Scientist: The target is a tetracycline repressor domain-containing protein from Desulfonema, possibly just one domain of it: MDDLTDYLKTSISNVEDVESRMRAAVHSHVRFHLERQKENFIANSELRGLTSEHYKEIVKKRNEYELIFQGIIQEGNNKKVFSKGDVKILSYAILTLCTAGASWFKTSGRLTADEVAVIYENFILSGLKQGKI

The starting design is a 66-residue minibinder: SNFAVAFLSAAIKALASEMGEDEALKEMEKLVKEFKKTGGDEEDMKKFAEKATKIFEKYMKKLQDN

Structure prediction before any mutation:
Amino acid sequence: MDDLTDYLKTSISNVEDVESRMRAAVHSHVRFHLERQKENFIANSELRGLTSEHYKEIVKKRNEYELIFQGIIQEGNNKKVFSKGDVKILSYAILTLCTAGASWFKTSGRLTADEVAVIYENFILSGLKQGKI
Amino acid sequence: SNFAVAFLSAAIKALASEMGEDEALKEMEKLVKEFKKTGGDEEDMKKFAEKATKIFEKYMKKLQDN
């Protein structure tokens, strides 16, 4: 989780354009999960056996990570680049979609992790720009 | 509110266009119809997003295999 957050922040840190920043965030998120499928599976299994305090710490880190996406969505709403919407629910929907790659992606398939990430970027941005105001 | 439904519907339309077929769109239309029968609260919206994600997973896997 800390490695994902650092990877994401580095990827978006100097991207001034909000649409490009969301693309970078989605790209980083998808690539990280697809390139580290076994590590992500092990991390999810550890949640089931955790103490209450350790579980609360992981939830806190996930919430902090979600705030990064919420911030980009809020900025896009404010600048009228993205359609107006519920920032929390949209962030949840985006992260749910982008994390799902680990359930179906195969390195032996015809698409690379990078190509899959680009496809997800296109879907996400199409959705963000097509919502009603 | 309905913004998340609009977002996911537009995203699935883009996926269907990428595939050159409308199967994903038909599944999404069915899901939207079922969602309209709910109260539409935050929990209902999260379940909708999770089910929409399963549609994406199915058709992304198909895209990779083809």

Where do they meet?

Colleague: The binder's first and third helices cover a largely hydrophobic, helical surface that includes the target's Tyr92, Leu97 and Phe123, and reach a loop bearing its Trp104. All structures here are predicted, and each verdict on binding is calculated from them rather than measured.

Scientist: Each candidate alters the incumbent, the best binder so far. What does Phe56Tyr do in helix 3?

Colleague: The calculation disfavors it. The ring keeps the target's Leu97 and Phe123 and adds Tyr120, but the hydroxyl finds no hydrogen bond, which may be costly in these greasy surroundings.

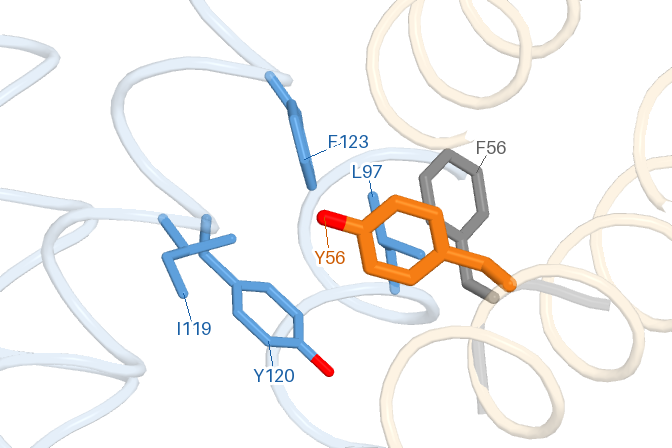
Phe56Tyr near the target's Leu97, Tyr120 and Phe123, with the old side chain gray, the new one orange and target residues blue. The close-ups each come from a single predicted structure, whose polar contacts are dashed; a bond that most other predictions lack is treated as absent in the text.

Scientist: And Phe3Ser, early in helix 1?

Colleague: It is predicted to bind far better and becomes the incumbent. Phenylalanine lay against the target's Lys84 and Gly85. Serine keeps Gly85 and hydrogen-bonds to the backbone of Asp86, plausibly suiting a loop with exposed polar groups.

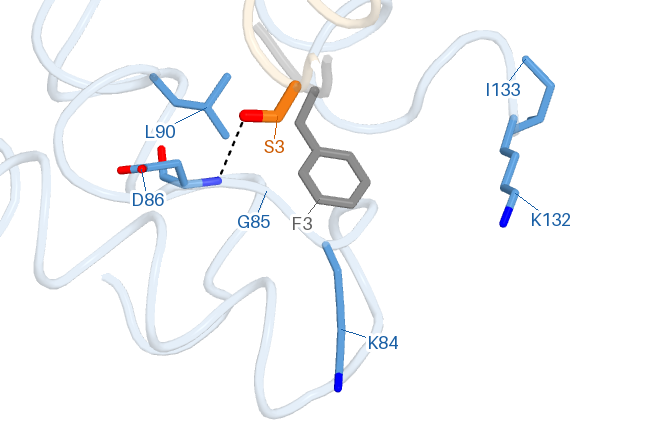
Phe3Ser beside the target's Lys84, Gly85 and Asp86.

Scientist: What about Ala10Gly with Lys46Met?

Colleague: That pair is strongly disfavored. Glycine only grazes the target's Gln130, where alanine rested, while methionine meets its Tyr92 as lysine did. A looser helix or the lost charge could matter, but their effects aren't separated.

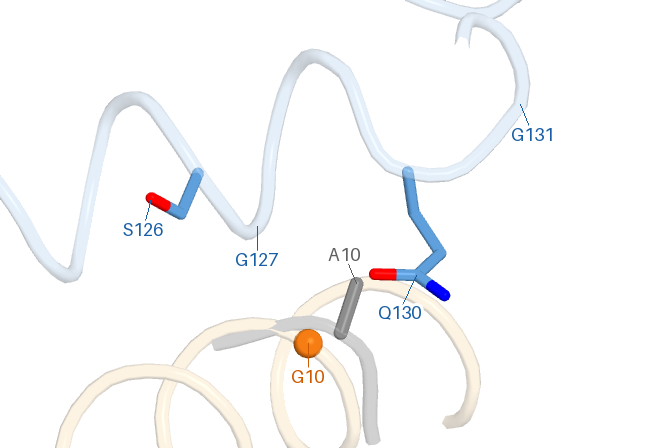
Ala10Gly near the target's Ser126, Gly127 and Gln130.

Scientist: Suppose helix 3 takes Glu57Asp.

Colleague: Predicted binding is worse. Glutamate touched the target's Ala100 and Trp104. Aspartate gains a hydrogen bond to Trp104 but loses Ala100, so the shorter side chain may fit less well.

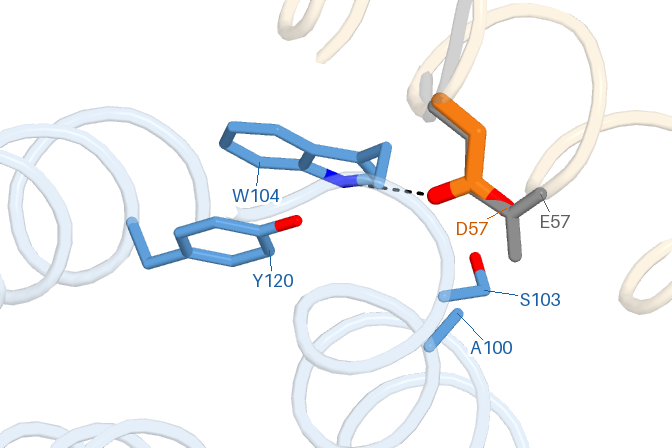
Glu57Asp with the target's Ala100 and Trp104.

Scientist: How do Phe7Met and Ala14Lys fare in helix 1?

Colleague: Together they are predicted to bind far worse. Phe7 fills a hydrophobic pocket, and methionine loses the target's Ile94, Leu97 and Ile124 there. Lysine keeps alanine's contact with the target's Phe123 but brings a charge beside it. Either could hurt.

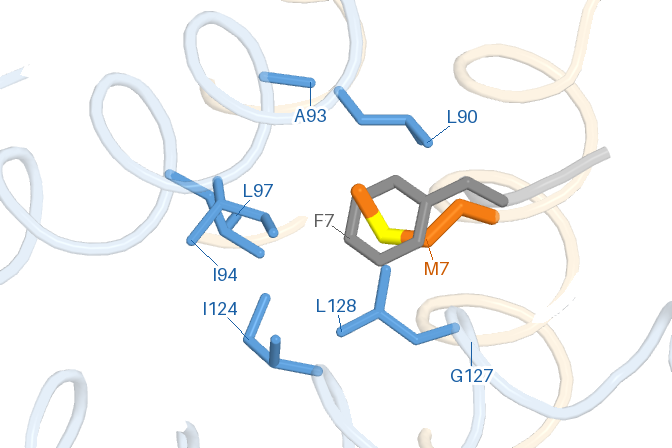
Phe7Met among the target's Leu90, Ile94, Leu97, Ile124 and Leu128.

Scientist: Then Ile12Phe with Glu21Asp?

Colleague: The calculation favors them, and both carry forward. Ile12, in helix 1, had no lasting contact, whereas phenylalanine reaches the target's Phe123. Loop position 21 stays off the target with either acid. The aromatic pairing is the likelier cause, though it isn't tested alone.

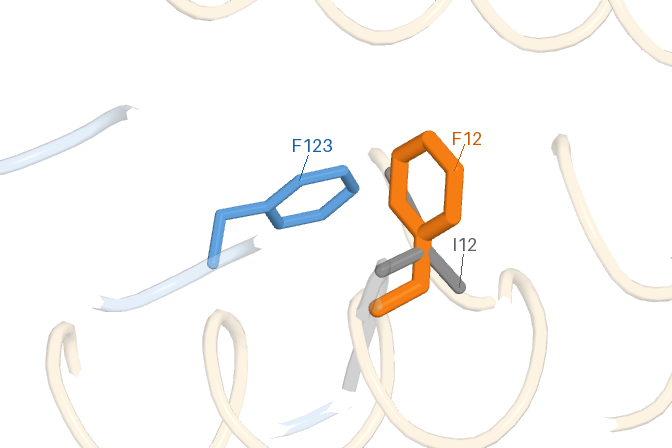
Ile12Phe and the target's Phe123.

Scientist: What happens with Ser3Tyr?

Colleague: The prediction hardly moves, so serine stays. Tyrosine gives up the hydrogen bond to the target's Asp86 and the contact with Leu90, but reaches Lys84 and Ile133, perhaps an even trade.

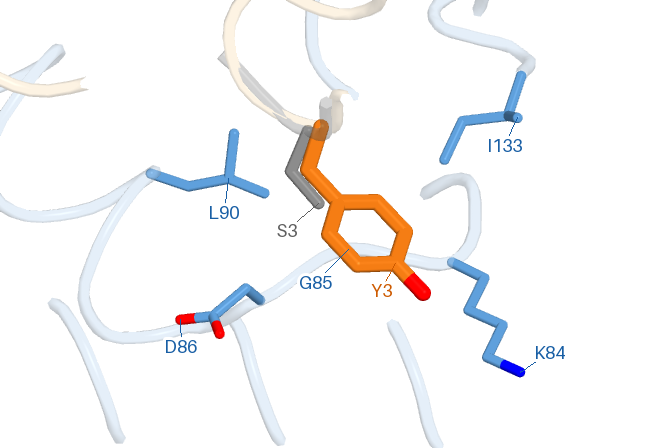
Ser3Tyr near the target's Lys84, Asp86, Leu90 and Ile133.

Scientist: And Ala49Phe with Phe56Asn, both in helix 3?

Colleague: They are neither favored nor disfavored, and the incumbent stands. Phe49 adds the target's Ile89 to Tyr92 and Ala93. Asn56 loses its Phe123 but hydrogen-bonds to Tyr120. Gains and losses may cancel.

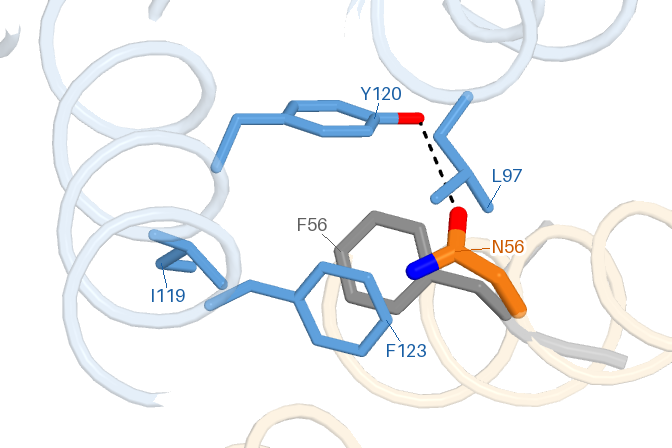
Phe56Asn with the target's Leu97, Tyr120 and Phe123.

Scientist: Does Lys46Arg matter?

Colleague: Predicted binding is about the same, so it isn't kept. Both long, positive side chains lie against the target's Tyr92, and arginine finds no new partner.

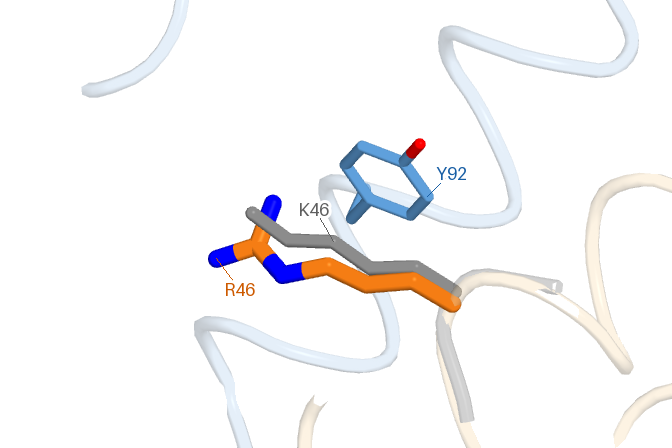
Lys46Arg beside the target's Tyr92.

Scientist: What of Ala11Gly in helix 1?

Colleague: The calculation is indifferent, and alanine stays. Glycine only brushes the target's Phe123, which alanine sat against, but the binder's Leu8 now meets that ring and may compensate.

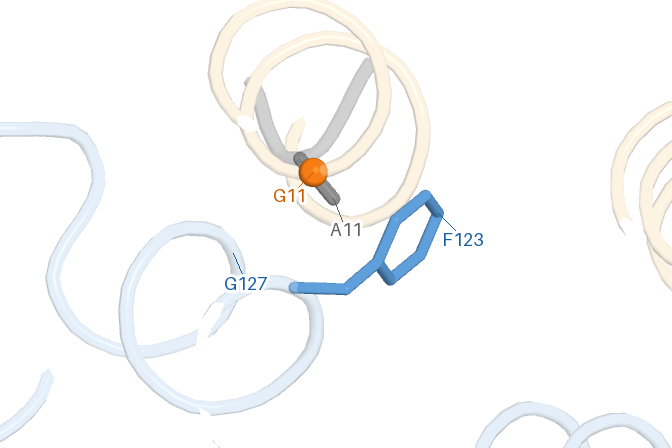
Ala11Gly near the target's Phe123 and Gly127.

Scientist: How about Ala10Gly with Gln64Asn?

Colleague: The pair is predicted to bind much like the incumbent, which remains. Glycine again weakens contact with the target's Gln130. Asparagine, late in helix 3, keeps glutamine's hydrogen bond to the target's Lys106 backbone and adds bonds to the backbones of Arg110 and Leu111. That might offset a loss, or Gly10 may cost little.

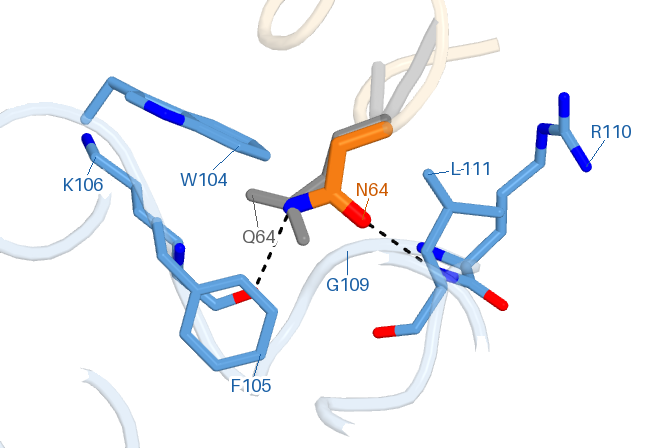
Gln64Asn with the target's Trp104, Lys106, Arg110 and Leu111.

Scientist: And Ser3Phe, restoring the original residue?

Colleague: Predicted binding is essentially unchanged, and serine is retained. Like tyrosine, phenylalanine drops the hydrogen bond and touches the target's Lys84 and Ile133. Serine's large earlier advantage doesn't recur in this background, and the contacts don't clearly say why.

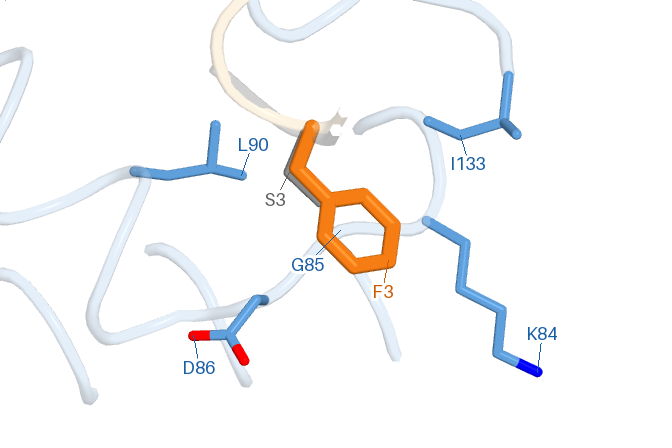
Ser3Phe near the target's Lys84, Asp86 and Ile133.

Scientist: What do Glu57Leu and Lys61His do?

Colleague: They come out level in the calculation and aren't adopted. Leucine keeps the target's Ala100 but loses Trp104 and a hydrogen bond to Ser103. Histidine, like lysine, only skims Trp104. An acid at 57 seems dispensable, at least in this pairing.

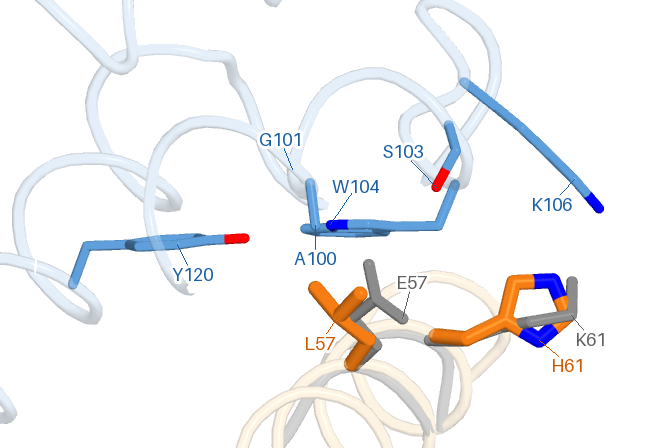
Glu57Leu and Lys61His near the target's Ala100, Ser103 and Trp104.

Scientist: Now Ala49Ile with Gln64Phe?

Colleague: This candidate is predicted to bind better and takes over as incumbent. Isoleucine adds the target's Thr96 to Tyr92 and Ala93. Phe64 gives up the hydrogen bond to the target's Lys106 backbone but nestles among Trp104, Phe105, Leu111 and Val116. The binder's Glu57 also gains hydrogen bonds to the target's Trp104 and Tyr120. Broader hydrophobic burial probably helps, though neither change can claim sole credit.

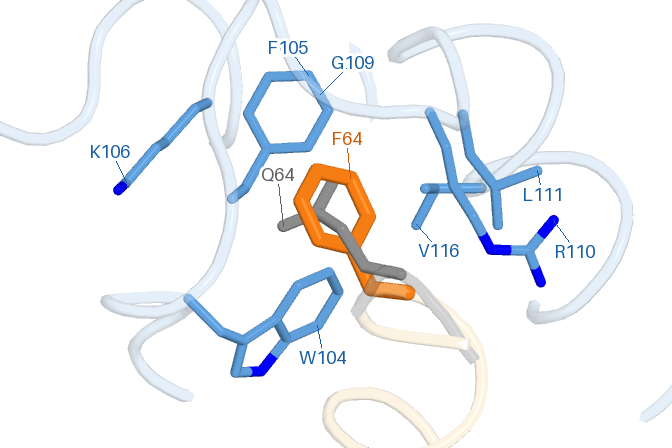
Gln64Phe among the target's Trp104, Phe105, Leu111 and Val116.

Scientist: And Ser1Ala with Ala11Leu?

Colleague: The calculation disfavors them heavily. The binder's first residue lets go of the target's Ile133. Leu11 adds Ile124 to Phe123, but the binder's Phe12 loses Phe123. Crowding by leucine is plausible, though unproven with two changes at once.

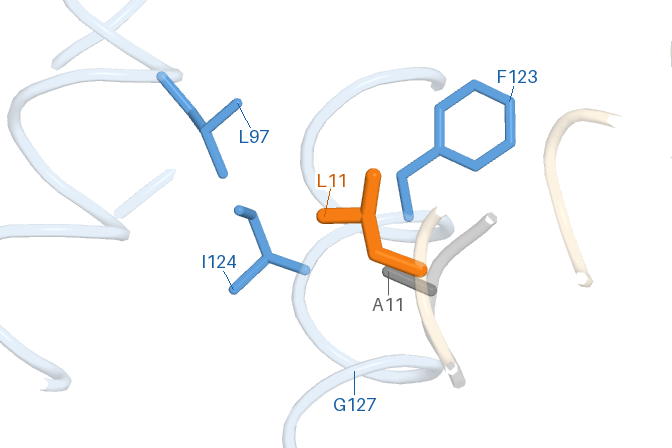
Ala11Leu near the target's Phe123 and Ile124.

Scientist: What about Leu63Gln in helix 3?

Colleague: It is predicted to bind worse. Either residue hydrogen-bonds to the target's Arg110 through its own backbone. However, the binder's Glu57 loses its bonds to the target's Trp104 and Tyr120, and the binder's Met60 loses Tyr120, so leucine may help position the helix.

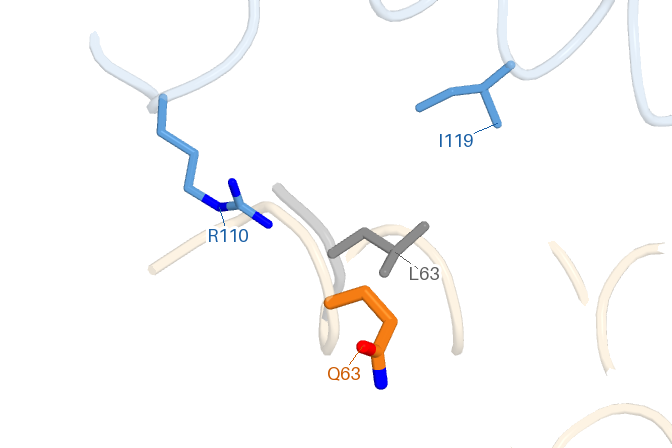
Leu63Gln near the target's Arg110 and Ile119.

Scientist: And Ser3Ile with Thr53Met?

Colleague: That combination is disfavored. Isoleucine cannot make serine's hydrogen bond to the target's Asp86. Methionine, in helix 3, adds the target's Ala100 to Thr96 and Leu97, while the binder's Glu57 loses its bond to Trp104. Since aromatics at 3 shed the Asp86 bond harmlessly, that loss alone is a weak explanation.

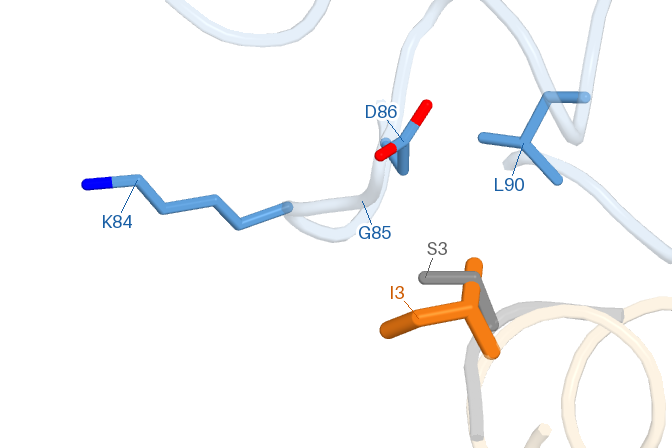
Ser3Ile beside the target's Gly85, Asp86 and Leu90.

Scientist: Which design comes out best overall?

Colleague: The one carrying Phe3Ser, Ile12Phe, Glu21Asp, Ala49Ile and Gln64Phe. Its modelled interface is confident, and it is predicted to bind far better than the start: SNSAVAFLSAAFKALASEMGDDEALKEMEKLVKEFKKTGGDEEDMKKFIEKATKIFEKYMKKLFDN

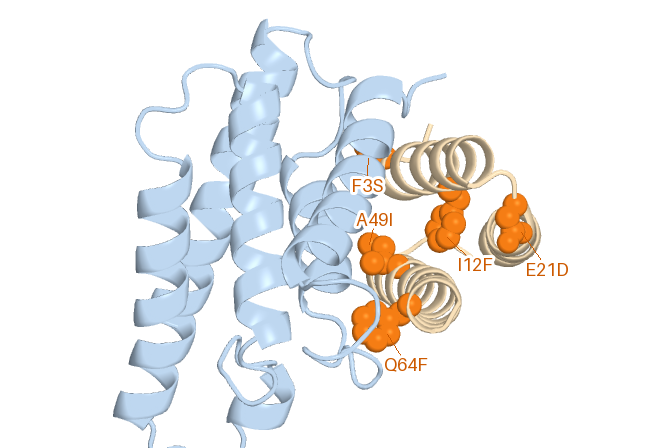
The final complex, with the target pale blue, the binder pale orange and side chains that differ from the start as orange spheres.

Scientist: So what does this target want from a binder?

Colleague: The predictions favor hydrophobic coverage from both helices. That means Phe7 in the pocket around the target's Ile94 and Ile124, Phe12 against its Phe123, Ile49 by its Tyr92, Phe56 over its Leu97 and Phe64 by its Trp104 and Phe105. Support for positions 7, 12, 49 and 64 comes from paired changes.

They also favor keeping the binder's Leu63 and Glu57 and a small residue at 11. Serine suits position 3, although aromatics match it in a later background, and lysine or arginine serves at 46.

They argue against Tyr56, Asp57 and Gln63, and against the pairs Gly10 with Met46, Met7 with Lys14, Ala1 with Leu11, and Ile3 with Met53. An added contact or hydrogen bond is not enough to improve predicted binding, so check what the neighboring residues lose.